Biochemist: Arginine stands out at this site, recurring across the strands and loops of a TRAM domain-containing protein from Halobacteria. We start from an antibody Fv.

Target: MTLTRSDVERGDRVVVSFADDDEEEYAGEVTGLAEHRIRIEPDASVVTRIRVGVDDAGQPAGARVETHHRELTREVADLEFEG

Starting Fv: VH: EVKLHQSGAELVNPGASVKISCKAPGYTLTDNFIEWVKQRPGHGLEWIGEIYVGNGNTNYNEKFKDKATFTADTSSNTAYMQLSSLTSDDSAVYYCAKIRATYWGQGTTVTVSS VL: DIELTQSPSSMYASLGERVTITCKASQDVDIDINWFQQKPGKSPKTLIYHTSKLMDGVPSRFSGSGSGQDYSLIISSLEFEDMGIYYCLQNEFLPYTFGGGTKLELK

Predicted starting complex, target first:
């Protein structure tokens, strides 16, 4: 079940997965919140920031995914609390 | 050190347009946002906006939406900014930068004659 | 727009001195503060991203800290090559915004 913007708070542990690769996911901490955005500090060393965009209903849609050398957009498949 | 390479300095008349290019020899820009920044002495730095090179999507600073137009050519791995209807206030150094302004171009000086 | 206020606007410091430059944001920017240095006639060089993460090749005398609205760049022991202008940048919220700069000069 995909979390919405209103389900999360700073400090929450979450897992983000992407529509273009269902085996790729990143765990991290929610470090920032805005009306249409959830900022995640990922655990992985190669990904330095994930900013999940949310629509007016609070549903995750796209994300800006940063690495050390790239920043790209990806469609979010799922956002869940980490176990 | 990643290098963004910008086109050369421009001396232009008021009312004209100028197009500045930004490329990264040896690096693929298609999975990147390219940020554009204006710097004037005494006025600091201003973010003009950005373009996602892979699909052409843009975000403009509202202050510059009627001044700047971003385009990109994926086949040449080049991003462009066009400045239109130039006035003396547009005289500045313009930078392209990528990835949260971590890698910067060398700057392009635009001088609008008075 | 988020305003970033840097302090001081300029300063003189001696070689070996500890230097602190501050950046105050008009709202919480979620640790998305970068610091960069610009020398006269040169393009900017990013030193620190995400408040405290050092770019490769940047000397360890540079560090950053902060959270919420209050951020600092620290040079633990000033060296001659550290002269220049230092800027903070927030890149969490569009439009991205810059501090006004801090000019660092040697005594």
């Amino acid at each position: 079940m995909t979390l919405t913007r209103s389900d999360v708070e700073r400090g929450d542990r979450v897992v983000v997965s992407f529509a273009d690769d269902d085996e790729e996911e990143y765990a991290g901490e929610v470090t920032g919140l805005a009306e249409h955005r959830i900022r995640i500090e990922p655990d992985a060393s190669v990904v330095t920031r994930i900013r999940v965009g949310v629509d007016d209903a609070g549903q995750p849609a796209g994300a800006r995914v940063e690495t050390h050398h790239r920043e790209l957009t990806r469609e979010v498949a799922d956002l869940e609390f980490e176990g | 050190e990643v290098k963004l390479h910008q086109s050369g300095a421009e001396l232009v008349n008021p009312g004209a347009s100028v197009k500045i290019s930004c490329k990264a020899p040896g690096y693929t820009l298609t999975d990147n946002f390219i940020e554009w920044v204006k710097q004037r002495p005494g006025h600091g730095l201003e973010w003009i906006g950005e373009i996602y090179v892979g699909n052409g999507n843009t975000n403009y600073n509202e202050k510059f939406k009627d001044k700047a137009t971003f385009t990109a050519d994926t086949s040449s791995n080049t991003a462009y900014m066009q400045l239109s209807s130039l006035t003396s206030d547009d005289s500045a150094v313009y930078y392209c930068a990528k990835i949260r302004a971590t890698y910067w171009g060398q700057g392009t000086t635009v001088t609008v004659s008075s | 727009d988020i305003e970033l206020t840097q302090s001081p606007s300029s300063m003189y410091a001696s070689l070996g001195e500890r230097v602190t430059i501050t950046c105050k944001a008009s709202q919480d920017v979620d640790i998305d503060i970068n610091w960069f240095q610009q020398k006269p006639g040169k393009s900017p060089k990013t030193l620190i991203y995400h408040t405290s993460k050092l770019m490769d090749g940047v000397p360890s005398r540079f560090s950053g800290s902060g959270s919420g609205q209050d951020y600092s760049l620290i040079i633990s022991s000033l060296e001659f090559e550290d002269m220049g202008i230092y800027y903070c940048l927030q890149n969490e919220f569009l439009p991205y915004t810059f501090g006004g700069g801090t000019k660092l000069e040697l005594k």

How should I read the results?

Structural biologist: All structures and binding effects here come from prediction, not from experiments. Numbering is sequential along each chain. HC and LC mark the antibody's heavy and light chains, and unmarked residues belong to the target.

Biochemist: What does HC I99->L do in CDR-H3?

Structural biologist: The calculation disfavors it. Isoleucine rests against H69 and R70 in a target loop, whereas leucine yields no reliable model of the complex. The two are isomers, so shape probably matters here.

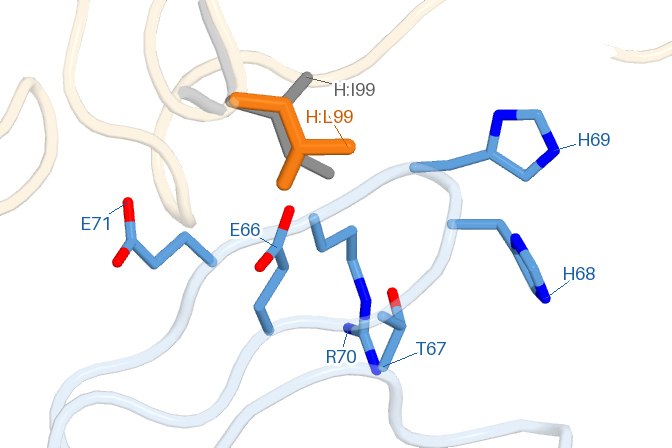
HC I99->L beside target H69 and R70, with old side chains gray, new ones orange and target residues blue. Each close-up shows one of several predicted models, with close polar atoms joined by dashes; only those that persist from model to model count as bonds in the text.

Biochemist: And HC F33->H in CDR-H1, with LC V29->E and LC D30->W in CDR-L1?

Structural biologist: The modelled interaction gets stronger, making this the current lead. Histidine hydrogen-bonds to R64 and E71, where phenylalanine only packed. The glutamate's backbone bonds to R37, while valine had no stable contact. Tryptophan trades aspartate's salt bridge with R10 for packing against it. No single replacement can take the credit.

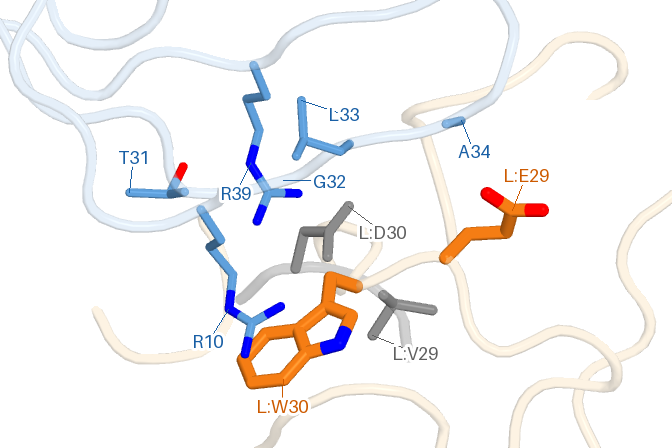
LC D30->W and LC V29->E near target R10, A34 and R39.

Biochemist: What about HC I99->T?

Structural biologist: It is much less likely to bind, by the model. Isoleucine lies against E66, H69 and R70, but with threonine the complex cannot be placed reliably. Threonine keeps the branching, yet may be too small and polar.

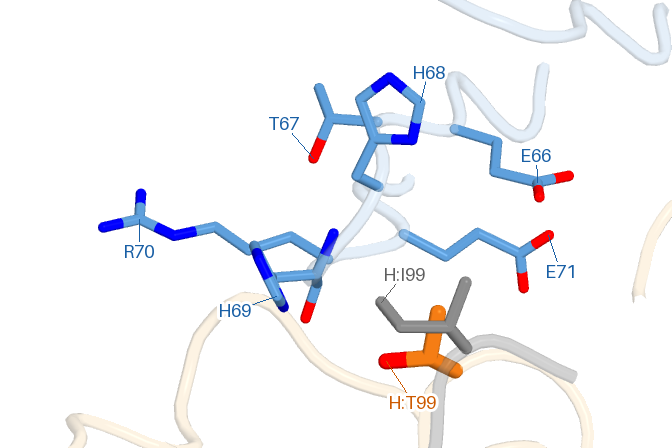
HC I99->T beside target E66, H69 and R70.

Biochemist: Next door, HC R100->S?

Structural biologist: This outperforms in silico and becomes the current lead. Arginine forms a salt bridge with E71 but sits close to the positive R51 and R64. Serine hydrogen-bonds to both R51 and E71, presumably avoiding that repulsion.

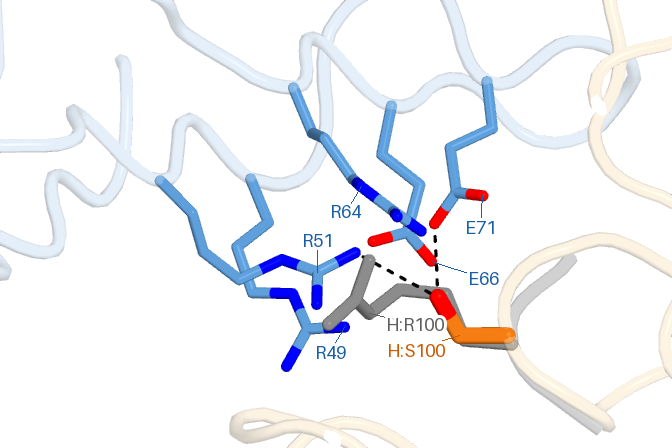
HC R100->S among target R51, R64 and E71.

Biochemist: How does LC N91->Y fare in CDR-L3?

Structural biologist: The modelled interaction weakens. Asparagine hydrogen-bonds to R49 and, through its backbone, to R51. Tyrosine merely leans on R51, suggesting that a ring is a poor substitute for the small amide.

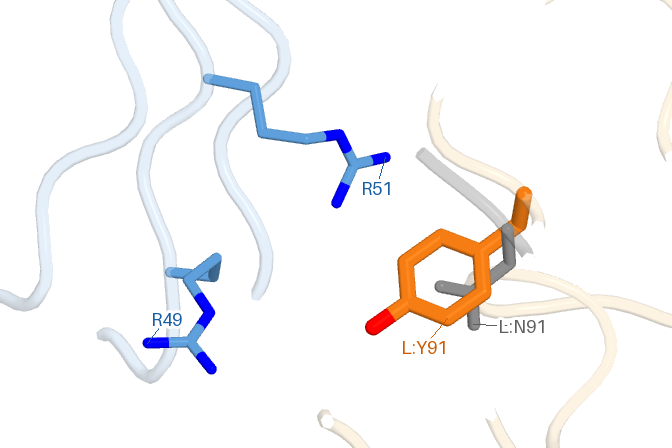
LC N91->Y beside target R49 and R51.

Biochemist: Suppose we combine HC I99->Y, LC K53->P and LC L94->F?

Structural biologist: The calculation strongly disfavors that. Tyrosine retains much of isoleucine's loop packing and bonds to the T67 backbone, but HC D31 loses its backbone bond with E71. Proline removes CDR-L2's salt bridge to E41, and LC position 94 only grazes R64 either way. The blame cannot be divided.

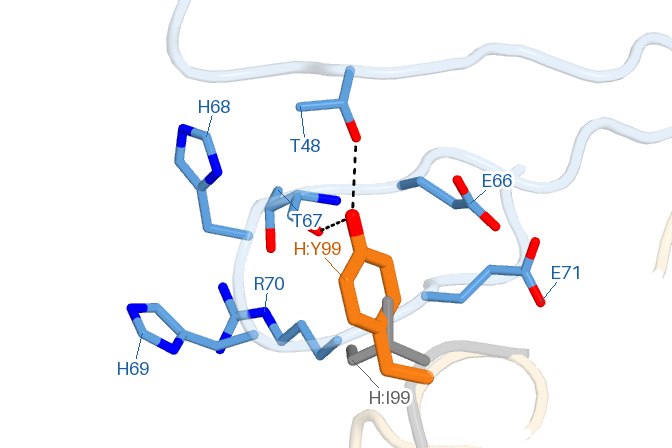
HC I99->Y along the target stretch from E66 to E71.

Biochemist: And HC I99->A alone?

Structural biologist: It underperforms badly in silico. Alanine still touches H69 and R70 but loses isoleucine's contacts with H68 and E71. A methyl group seems too small to support this loop.

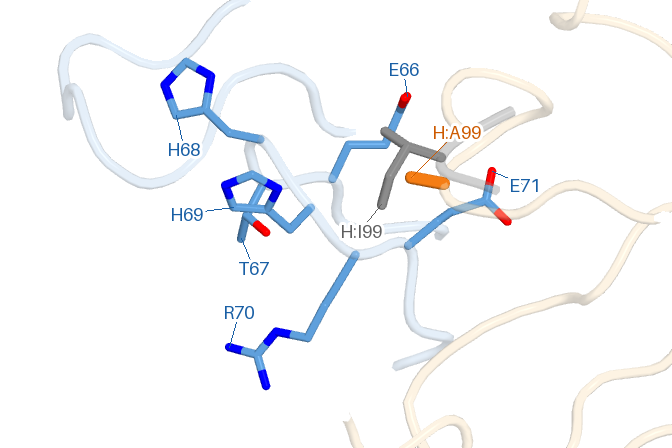
HC I99->A beside target H68, H69, R70 and E71.

Biochemist: What of HC E50->D in CDR-H2, with HC K98->G and HC S100->R in CDR-H3?

Structural biologist: Binding becomes far less likely, by the model. No dependable complex emerges. In the current lead, the glutamate pairs with R64, the lysine bonds to the H69 backbone, and the serine links R51 and E71. Restoring arginine may revive the repulsion, but its effect is not isolated.

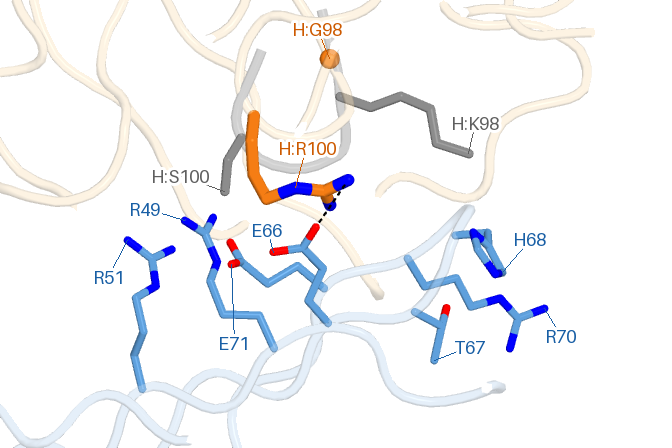
HC S100->R and HC K98->G near target R51, H68 and E71.

Biochemist: How about HC N32->K in CDR-H1, with HC K98->E and HC S100->A?

Structural biologist: This too is heavily disfavored by the calculation, with no trustworthy binding geometry. All three original residues hydrogen-bond to H69 or E71, so disrupting that network together is a plausible cause.

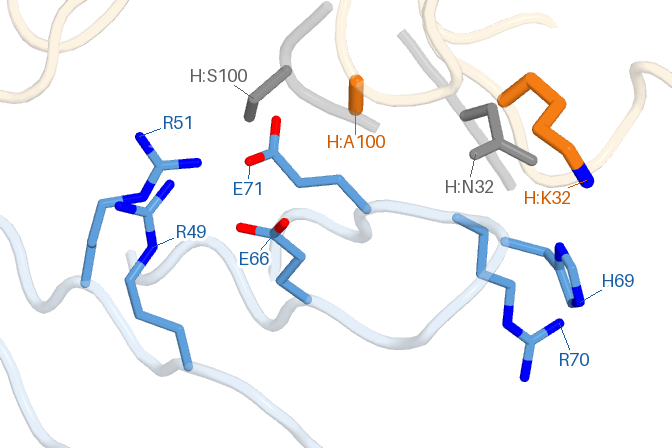
HC S100->A and HC N32->K near target R51, H69 and E71.

Biochemist: What happens with HC Y52->H in CDR-H2?

Structural biologist: The modelled interaction gets weaker. Tyrosine brushes E71, L72 and T73, while the smaller histidine holds no lasting contact. Such light contacts explain the result only partly.

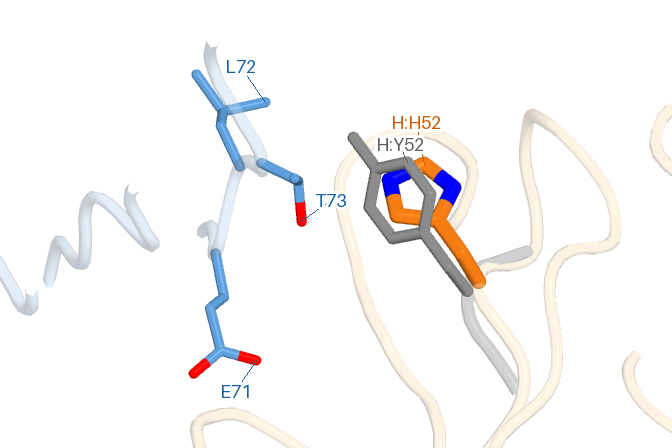
HC Y52->H near target E71, L72 and T73.

Biochemist: And LC F93->D in CDR-L3?

Structural biologist: The calculation favors it, and it becomes the current lead. Phenylalanine packs against A34 and R37, whereas aspartate forms a salt bridge with R37 and LC E29 now touches A34. Pairing with this arginine's charge appears more useful than covering it with a ring.

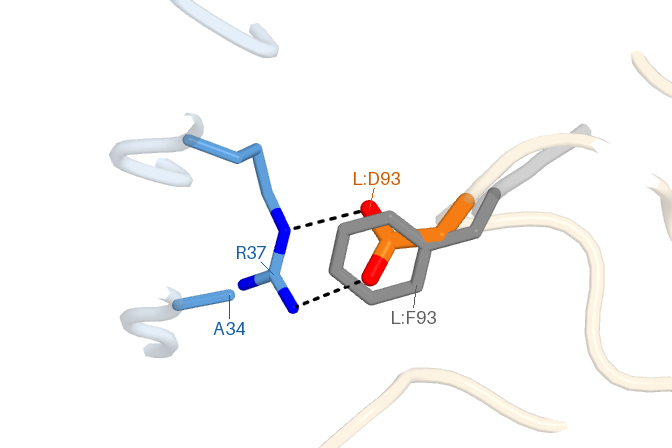
LC F93->D beside target A34 and R37.

Biochemist: What does HC N32->Q do?

Structural biologist: It performs about equally in silico, so the current lead stays. The longer amide keeps the bond to the H69 backbone but loses the bond to E71 and the packing on R70, which seem dispensable here.

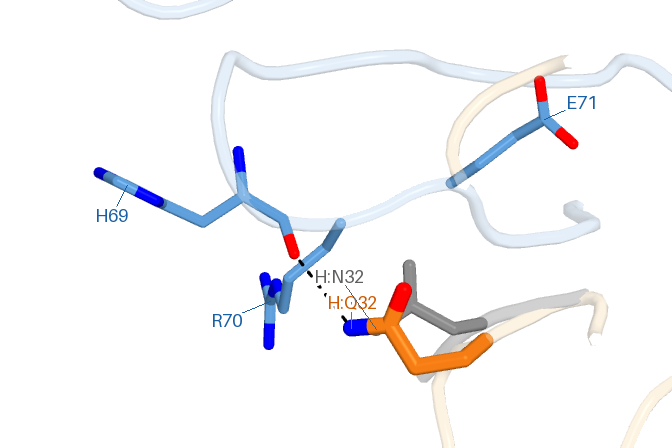
HC N32->Q beside target H69, R70 and E71.

Biochemist: And HC Y103->N, at the end of CDR-H3?

Structural biologist: The modelled interaction hardly changes, and the replacement is not kept. Either side chain only skims H68, so the ring probably adds little.

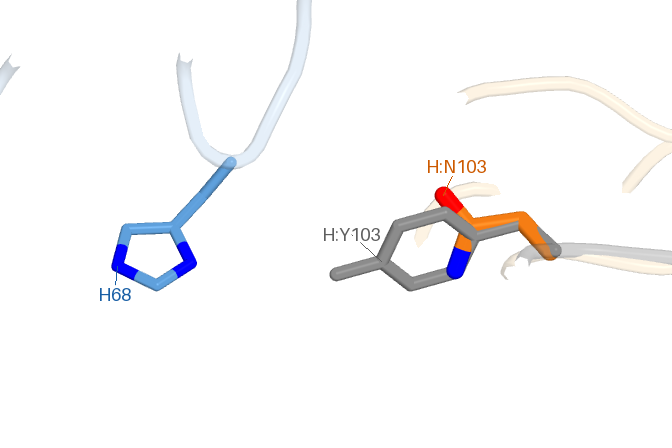
HC Y103->N near target H68.

Biochemist: What does LC N91->Y do now that LC D93 is present?

Structural biologist: It greatly underperforms the current lead in silico. Tyrosine packs on R51 and keeps the backbone bond to it, but loses both bonds to R49. CDR-H1 also loses bonds to the H69 and E71 backbones. The lost link to R49 is common to both tyrosine variants.

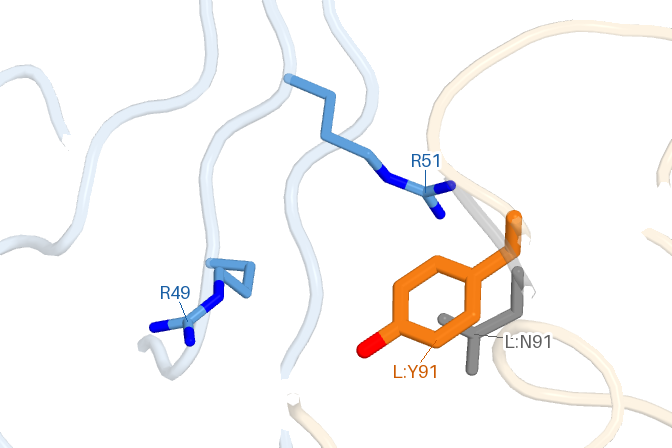
LC N91->Y with target R49 and R51.

Biochemist: How about HC N55->D in CDR-H2?

Structural biologist: It is about as likely to bind, by the model, and is left out. Neither residue steadily contacts the target, so the added charge apparently finds no partner.

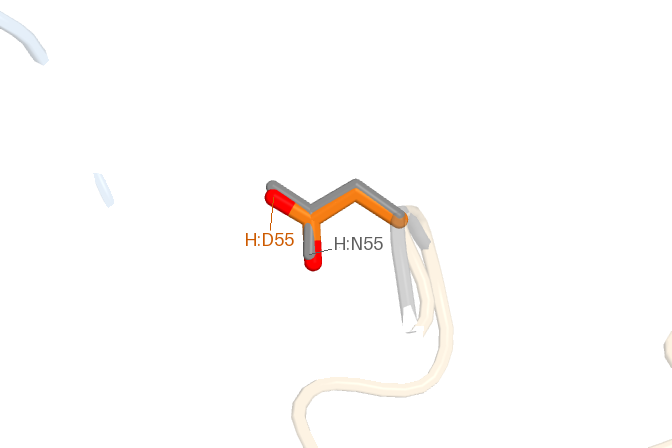
HC N55->D, with no target residue close enough to draw.

Biochemist: And HC V53->A in the same loop?

Structural biologist: The calculation is essentially indifferent, so valine stays. Neither side chain engages the target, which likely explains the tolerance.

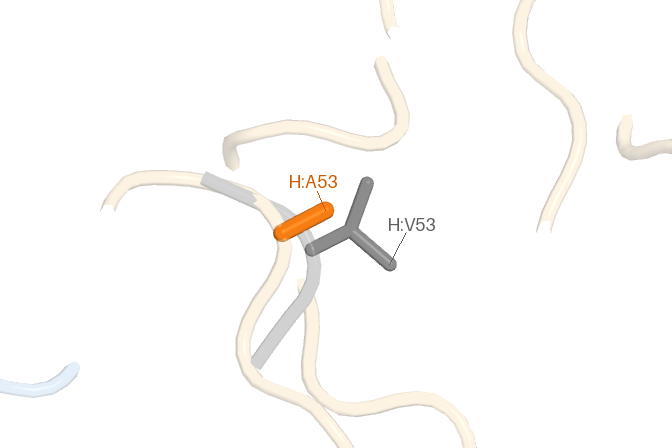
HC V53->A, with no target residue near enough to show.

Biochemist: What about HC N59->Q, LC H50->S and LC N91->D together?

Structural biologist: The modelled interaction gets much weaker. Aspartate gains a salt bridge with R49, but serine in CDR-L2 gives up histidine's packing on T48 and R49 and its hydrogen bond to R49. Glutamine in CDR-H2 loses a faint contact with R64. The new charge pair does not rescue the combination, though its own effect is unknown.

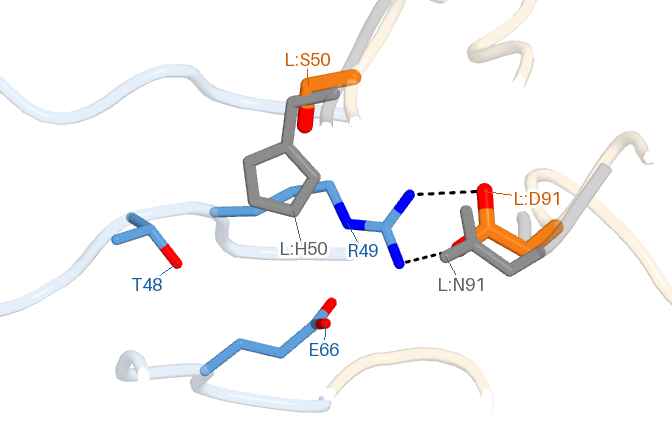
LC N91->D and LC H50->S near target T48 and R49.

Biochemist: Which design comes out best overall?

Structural biologist: The one carrying HC F33->H, HC R100->S, LC V29->E, LC D30->W and LC F93->D. It far outperforms the start in silico, with a confidently predicted interface.

Final Fv: VH: EVKLHQSGAELVNPGASVKISCKAPGYTLTDNHIEWVKQRPGHGLEWIGEIYVGNGNTNYNEKFKDKATFTADTSSNTAYMQLSSLTSDDSAVYYCAKISATYWGQGTTVTVSS VL: DIELTQSPSSMYASLGERVTITCKASQDEWIDINWFQQKPGKSPKTLIYHTSKLMDGVPSRFSGSGSGQDYSLIISSLEFEDMGIYYCLQNEDLPYTFGGGTKLELK

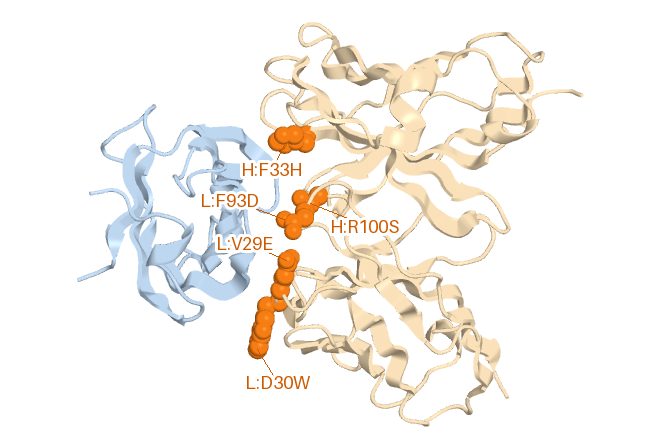
The whole final complex, with the target pale blue, the binder pale orange and side chains that differ from the start as orange spheres.

Biochemist: So what does this target want from a binder?

Structural biologist: The predictions favor acidic side chains facing its arginines: LC D93 at R37, alongside the retained LC E92 at R37 and R39, LC D32 at R39 and R49, HC E50 at R64 and HC D31 at R70. Around R49, R51 and E71, they favor the compact hydrogen bonders HC S100 and LC N91. The loop from H68 to R70 is best matched by HC I99, and the edge near L72 by HC Y52. HC H33, LC E29 and LC W30 are supported only as a group.

They argue against arginine at HC 100, tyrosine at LC 91, histidine at HC 52, and leucine, threonine or alanine at HC 99. Disturbing several polar contacts at once also looks risky, while the replacements tried at HC 53, 55 and 103 make little predicted difference.